Target, a DUF6247 family protein from Actinomadura: MSVQPLHQEPDPRDPQVIVDSLPEGERDFFLAQYMERAHAAADDLTGYKALQRFLNVWSIRARTQRPSSKEIQDRIQEIRAGAPAVPIEEVIAQQLGISRADAASWWRQKVEQATEGR

Starting design, a 69-residue minibinder: MTEAELLKMVVELIEMISDPDVELDDIEDKAKEVMEEYKKLPKKEPNFEALFALMMVKAFKAIEELENN

Predicted starting complex, target first:
Amino acid sequence: MSVQPLHQEPDPRDPQVIVDSLPEGERDFFLAQYMERAHAAADDLTGYKALQRFLNVWSIRARTQRPSSKEIQDRIQEIRAGAPAVPIEEVIAQQLGISRADAASWWRQKVEQATEGR
Amino acid sequence: MTEAELLKMVVELIEMISDPDVELDDIEDKAKEVMEEYKKLPKKEPNFEALFALMMVKAFKAIEELENN
Repeated sequence: MSVQPLHQEPDPRDPQVIVDSLPEGERDFFLAQYMERAHAAADDLTGYKALQRFLNVWSIRARTQRPSSKEIQDRIQEIRAGAPAVPIEEVIAQQLGISRADAASWWRQKVEQATEGR
Repeated sequence: MTEAELLKMVVELIEMISDPDVELDDIEDKAKEVMEEYKKLPKKEPNFEALFALMMVKAFKAIEELENN
């Protein structure tokens, strides 16, 4: 007797997790692309790496809200209308799970690196 | 460049991150361009900076995920 799959620890790169997270209008496109890459991976190790990258990118896409230019402009108007300012350090600390002091250092580093070219 | 135009560049960066046909090197170059333009702004309102930082932290996290697989 087959055991019911215990599907509780979702891998964000699992194609089923991705498709379930996508808006309805994106699901058919994702699945068609997945099928094409899965077929390629069956025949060639380099195809497998392409499949892994494809799944990684789509997992990020499925987990990332992508505001439009209009939504950004609306958010700016809300802020100018009197929303309280949140310090940059607090925003970054929350997003990275680090202290406010470390967040300040992290941001300074990103700003300073912008013109280094390195 | 205005604050609104800079935030549009951040949206463009996020779209590039979400596109499997875009090369990681191009994404990294775009992120650098965005930060260079931010640094050049003569005056930055605190509320704008908070929004910009929020979007860029998410972008940098996503770039790190792409770099690491």

The binder's three helices meet a mixed surface. One part of the target is rich in positive charge, with Arg61, Arg63 and Arg66 close in sequence to Val57 and Ile60. Another is largely hydrophobic and includes Ile72, Ile76, Ile79, Ile88, Ile92, Trp106 and Trp107. Each mutant alters the working design, meaning the best binder so far, and is compared with it. All structures and outcomes here are predictions from a model, with no experimental test behind them.

## Mutant 1: p.Asn47Glu

Binder Asn47, early in helix 3, rests against target Ile79 and Ala85 and hydrogen-bonds to the Ala85 backbone. With glutamate here, the design ranks worse, so Asn47 stays. The new residue cannot be placed reliably, which leaves its contacts unknown. One possible cause is that a carboxylate cannot donate a hydrogen bond as the asparagine amide can.

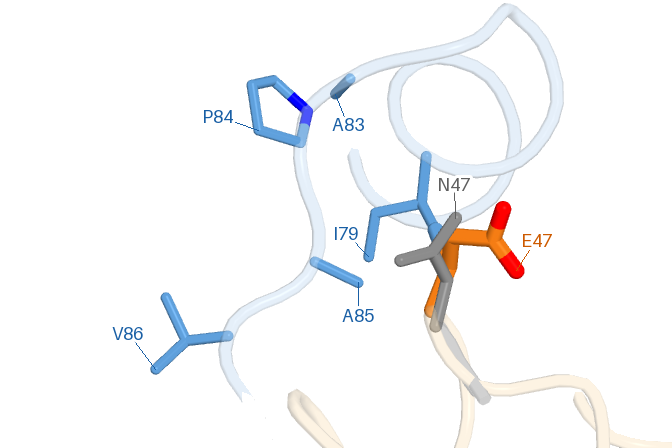
Close-up of p.Asn47Glu, with the old side chain in gray, the new one in orange and target residues, including Ile79 and Ala85, in blue. In every panel, a dashed line is a polar contact in that particular model; the discussion ignores those that don't recur across predictions.

## Mutant 2: p.Ser18Asp

Ser18, in binder helix 1, touches target Arg61. Predicted binding is stronger with aspartate, and this becomes the working design. Asp18 keeps the Arg61 contact and adds packing and a salt bridge with target Arg66, so charge pairing is the likely benefit. Elsewhere, binder Lys58 meets target Pro67, while binder Leu7 loses target Ile72 and Ile76, and binder Val11 loses Ile72.

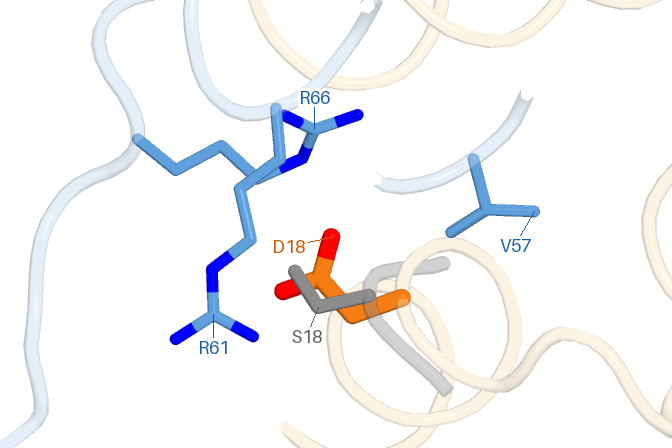
Mutation p.Ser18Asp with target Val57, Arg61 and Arg66.

## Mutant 3: p.Leu51Gly

In binder helix 3, Leu51 lies against target Arg75. The glycine mutant ranks worse and is dropped. Position 51 now has no stable contact with the target, although binder Leu7, Val11 and Ala53 gain packing. Removing the side chain probably leaves a gap, and the flexibility of glycine may also destabilize the helix.

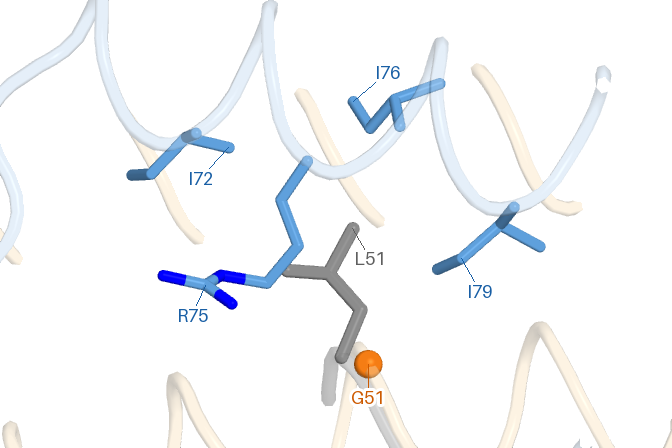
Mutation p.Leu51Gly with target Ile72, Arg75, Ile76 and Ile79.

## Mutant 4: p.Glu65Phe

Binder Glu65, late in helix 3, touches target Ile60 and forms a salt bridge with target Arg63. Phenylalanine gives weaker predicted binding and is not kept. The ring contacts target Ser59, Ile60 and Arg63, and nearby binder residues gain contacts with target Asn56 and Ile60. The added packing apparently does not make up for the lost charge pair.

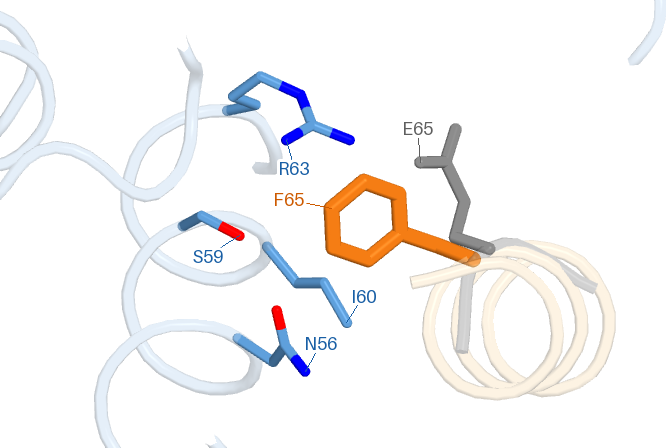
Target Asn56, Ser59, Ile60 and Arg63 around p.Glu65Phe.

## Mutant 5: p.Leu66Met

The next binder residue, Leu66, also leans on target Ile60. Methionine ranks worse, and leucine remains. Met66 still reaches Ile60, but binder Met55 loses its contact with target Ile72. The local contacts do not explain the result, though a more flexible side chain may cost more to hold in place.

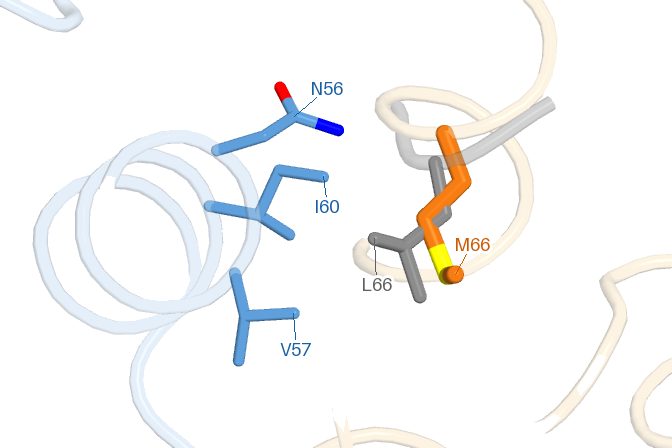
Mutation p.Leu66Met with target Asn56, Val57 and Ile60.

## Mutant 6: p.Ile14Tyr

Ile14, in binder helix 1, only grazes target Arg66 and Pro67. The tyrosine mutant ranks better, so Tyr14 joins Asp18 in the working design. Tyrosine packs against both of these loop residues, probably because its ring spans a distance that isoleucine cannot. Binder Leu7, Leu51 and Ala53 also gain contacts with target Ile76, Ile79 and Trp107, respectively. Binder Asp18 loses its packing against Arg66 but retains the salt bridge.

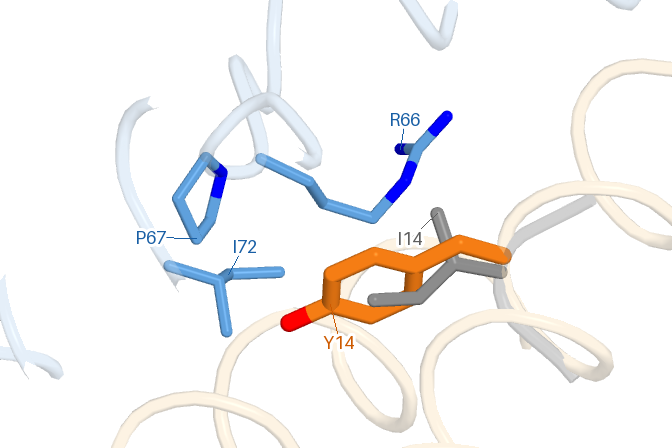
Target Arg66, Pro67 and Ile72 around p.Ile14Tyr.

## Mutant 7: p.Met55Leu

Binder Met55, in the middle of helix 3, contacts target Ile72. Leucine leaves the ranking essentially unchanged and is not adopted. It holds Ile72 and adds target Pro67, while binder Val11 picks up target Ser69. Either hydrophobic side chain seems adequate here.

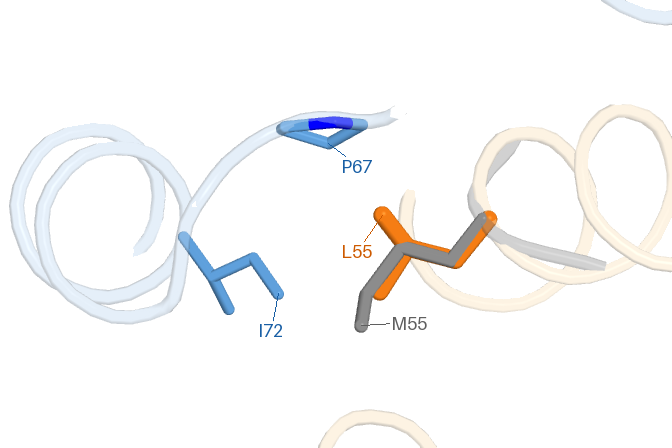
Mutation p.Met55Leu with target Pro67 and Ile72.

## Mutant 8: p.Ala62Asp

Ala62, in binder helix 3, makes only faint contact with target Ile60, Thr64 and Arg66. With aspartate, predicted binding is stronger, and the working design becomes p.Ile14Tyr/p.Ser18Asp/p.Ala62Asp.

Asp62 packs against Ile60 and Arg66, hydrogen-bonds to Thr64 and forms a salt bridge with Arg66. The gain plausibly comes from giving these polar target groups a partner that a methyl group cannot supply. Around it, binder Tyr14 gains a backbone hydrogen bond with Arg66, binder Ile17 meets the same arginine, and binder Lys58 hydrogen-bonds to target Gln65. Some contacts are lost, including a salt bridge between binder Asp18 and target Arg61.

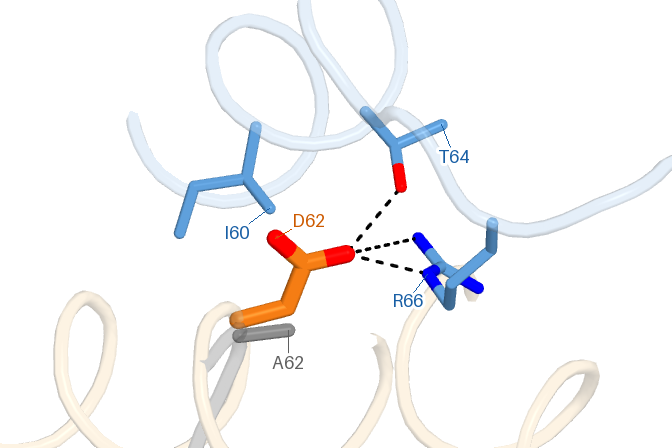
Target Ile60, Thr64 and Arg66 around p.Ala62Asp.

## Mutant 9: p.Val11Lys

Binder Val11, in helix 1, just brushes target Ile72. Lysine ranks far worse and is discarded. Its own contact with Ile72 is equally slight, but binder Tyr14 loses its backbone hydrogen bond with target Arg66 and its packing against target Pro67, and binder Ile17 leaves Arg66. A long, positive side chain near a hydrophobic residue and a basic patch may unsettle helix 1 on the target loop, at a cost that contacts gained elsewhere do not repay.

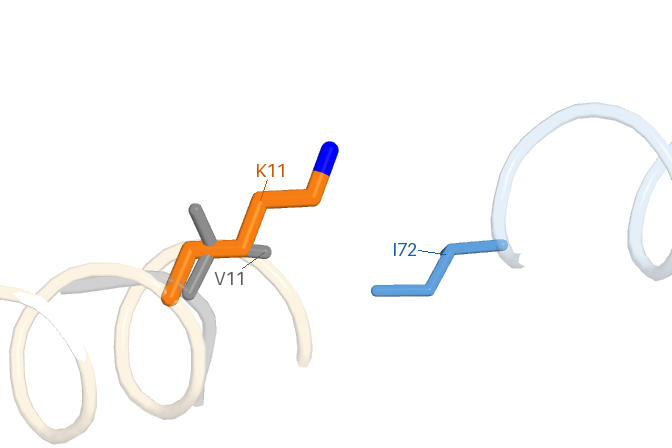
Mutation p.Val11Lys with target Ile72.

## Mutant 10: p.Lys8Glu

Lys8, also in binder helix 1, has no lasting contact with the target. Reversing its charge leaves predicted binding about the same, and lysine stays. Glu8 finds no partner either, and only a few contacts shift elsewhere. The position probably lies too far from the target's arginines for an acid to help.

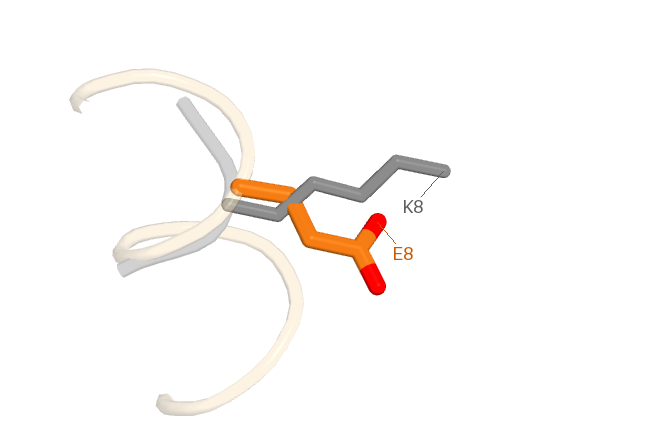
Mutation p.Lys8Glu, with no target residue near enough to draw.

## Mutant 11: p.Met35Glu

From binder helix 2, Met35 reaches target Trp107, Lys110 and Val111. The glutamate mutant ranks about level with the working design and is not carried forward. Glu35 keeps only Val111. Binder Lys39 shifts from target Val111 and Thr115 to target Glu112, and binder Phe60 gains Val111. Such rearrangement may offset the lost packing, but the contacts give no clear explanation.

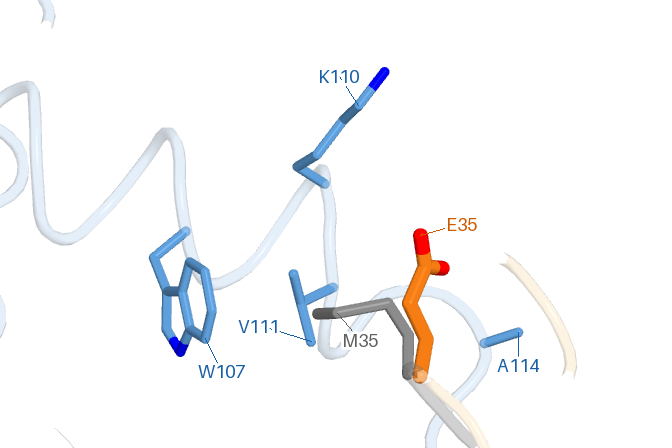
Target Trp107, Lys110, Val111 and Ala114 around p.Met35Glu.

## Mutant 12: p.Lys58Met

Binder Lys58, in helix 3, lies along target Gln65, Arg66 and Gln95 and hydrogen-bonds to both glutamines. Methionine makes no clear difference to the ranking, so Lys58 remains. Met58 touches the same residues without the hydrogen bonds. This suggests that the bonds bring little net benefit, perhaps because they replace similar bonds to water.

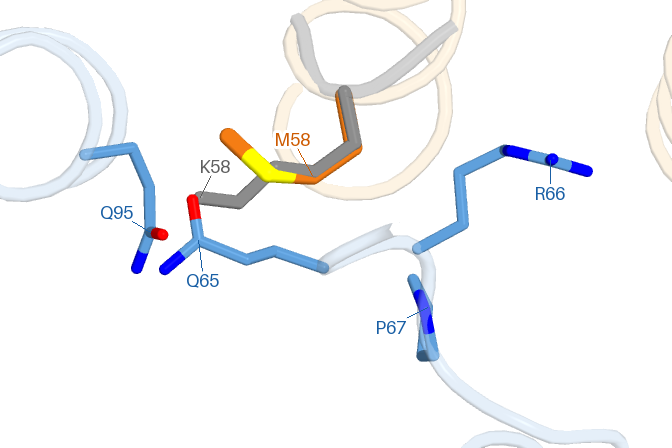
Mutation p.Lys58Met with target Gln65, Arg66, Pro67 and Gln95.

## Mutant 13: p.Asp18Thr

Binder Asp18 currently contacts target Arg61 and forms a salt bridge with target Arg66. Predicted binding is far weaker with threonine, and aspartate is retained. Thr18 still touches Arg61 but has no charge to pair with Arg66. Binder Tyr14 loses its backbone hydrogen bond with Arg66, binder Ile17 loses its packing there, and the salt bridge from binder Asp21 to target Arg37 disappears. Both serine and threonine trail aspartate at this position, which points to the negative charge as the useful feature.

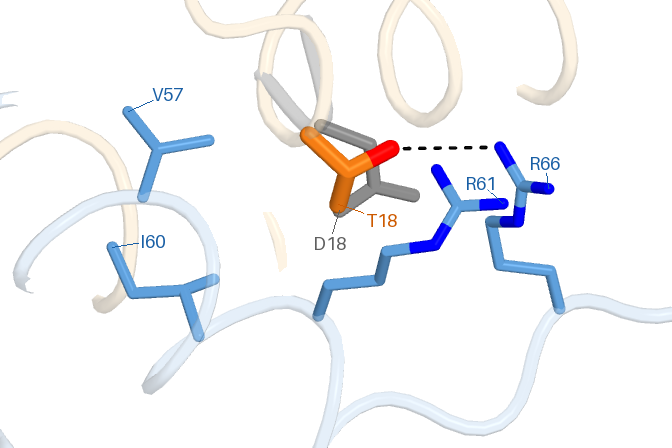
Target Val57, Ile60, Arg61 and Arg66 around p.Asp18Thr.

## Mutant 14: p.Tyr14Asp

Binder Tyr14 sits against target Arg66 and Pro67 and shares a backbone hydrogen bond with Arg66. The aspartate mutant ranks far worse, so tyrosine stays. Asp14 touches Arg66 and forms a salt bridge with it, but gives up Pro67 and the hydrogen bond. Binder Ile17, Leu51 and Lys58 lose contacts too. With isoleucine and aspartate both behind tyrosine, this position seems to need a broad packing surface, for which an extra charge pair is no substitute.

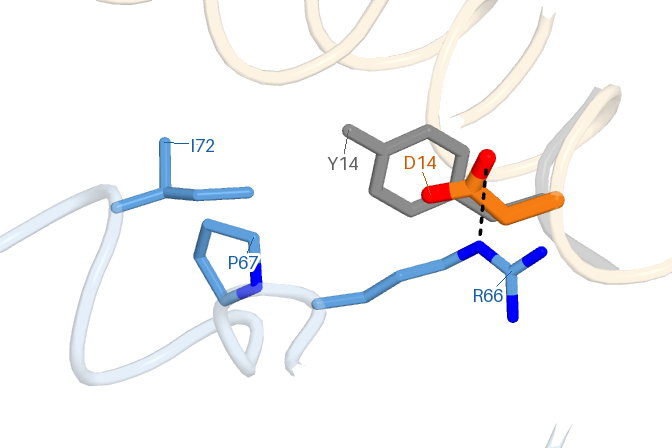
Mutation p.Tyr14Asp with target Arg66, Pro67 and Ile72.

## Mutant 15: p.Lys39Tyr

Lys39, in binder helix 2, rests on target Val111 and Thr115. Predicted binding hardly changes with tyrosine, and the mutation is left out. Tyr39 contacts the same residues, while binder Met35 gains target Ala114. The ring and the hydrocarbon stem of lysine appear to serve equally well.

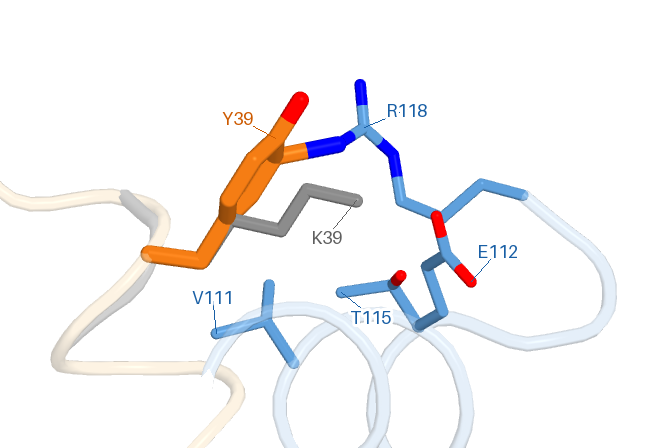
Target Val111, Glu112, Thr115 and Arg118 around p.Lys39Tyr.

## Mutant 16: p.Phe60Trp

Binder Phe60, in helix 3, meets target Trp106 and Lys110. Tryptophan ranks about the same, so phenylalanine is kept. The larger ring also reaches target Trp107, but binder Met56 loses that residue and binder Val57 loses target Ile92 and Leu96. The extra bulk seems to redistribute packing without improving it.

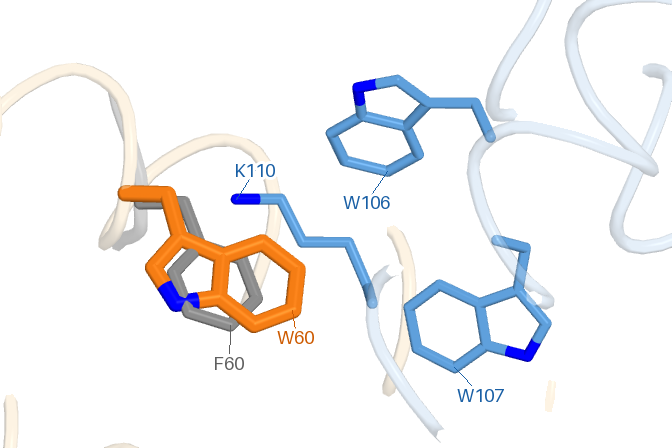
Mutation p.Phe60Trp with target Trp106, Trp107 and Lys110.

## Mutant 17: p.Glu23Gln

Glu23, in the loop after binder helix 1, is in marginal contact with target Arg53. The ranking holds steady with glutamine, and the working design is unchanged. Gln23 is similarly peripheral, and no other contact changes. Glu23 has no salt bridge to lose, which probably explains why its charge is dispensable.

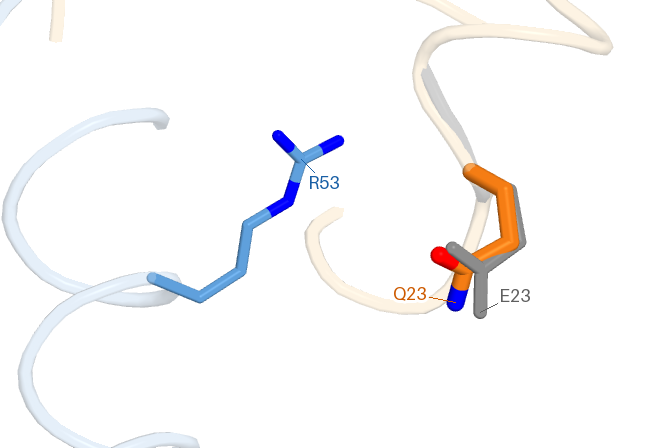
Mutation p.Glu23Gln with target Arg53.

## Mutant 18: p.Val57Trp

Binder Val57, in helix 3, sits among target Ile92, Leu96 and Trp106. Tryptophan makes predicted binding weaker and is not adopted. Trp57 keeps Leu96 and Trp106 but loses Ile92. Along the helix, binder Leu51, Leu54 and Lys58 lose packing with target Ile79, Val91 and Gln95, respectively, although binder Pro46 and Ala50 gain contacts. The ring is likely too large for this space and shifts the helix.

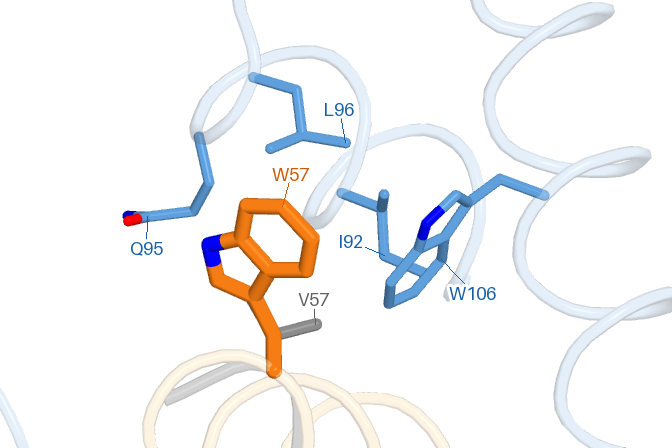
Target Ile92, Gln95, Leu96 and Trp106 around p.Val57Trp.

## Mutant 19: p.Asp19Tyr

Asp19, in the binder loop just after helix 1, lightly touches target Val57. The tyrosine mutant ranks worse, and Asp19 stays. Tyr19 makes no sustained target contact. Binder Ile17 loses target Arg66, binder Lys58 rearranges its contacts, and binder Asp18 gains a salt bridge with target Arg61. These mixed changes do not settle the cause; aspartate may support the shape of the loop or add useful negative charge near the arginines.

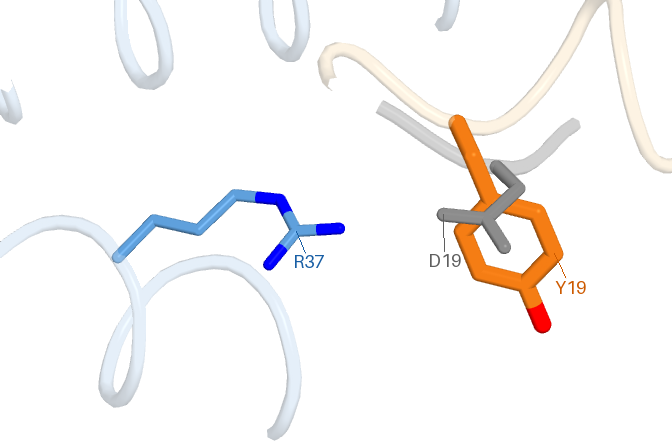
Mutation p.Asp19Tyr with target Arg37.

## The resulting design

The best design overall is p.Ile14Tyr/p.Ser18Asp/p.Ala62Asp. It ranks far better than the starting design, and its interface is predicted with confidence.

Final sequence: MTEAELLKMVVELYEMIDDPDVELDDIEDKAKEVMEEYKKLPKKEPNFEALFALMMVKAFKDIEELENN

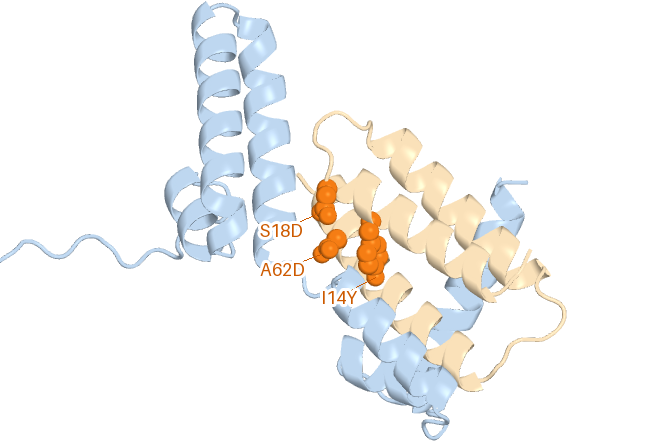
The whole final complex, with the target in pale blue, the binder in pale orange and the side chains that differ from the start as orange spheres.

## What this target wants

The predictions favor a binder that surrounds the target loop from Thr64 to Pro67, with Arg66 as the focus. Aspartates at binder positions 18 and 62 pair with that arginine from separate helices, and tyrosine at position 14 covers it together with Pro67. Binder Glu65 supplies a further acid for target Arg63. The placement of negative charge matters, since it makes no clear difference at binder position 8 and is strongly disfavored in place of Tyr14.

Along binder helix 3, the predictions favor the hydrogen-bonding amide of Asn47, leucine at positions 51 and 66, and a compact valine at position 57 facing target Ile92, Leu96 and Trp106. Binder positions 23, 35, 39, 55, 58 and 60 each tolerate the one alternative tried, without gain.

The changes to avoid, by these predictions, are removing the acid at binder position 18 or 65, putting an acid at 14 or 47, stripping the side chain from 51, and placing a large aromatic ring at 19 or 57. Lysine at position 11 is especially unfavorable, even though the valine it replaces makes little direct contact with the target.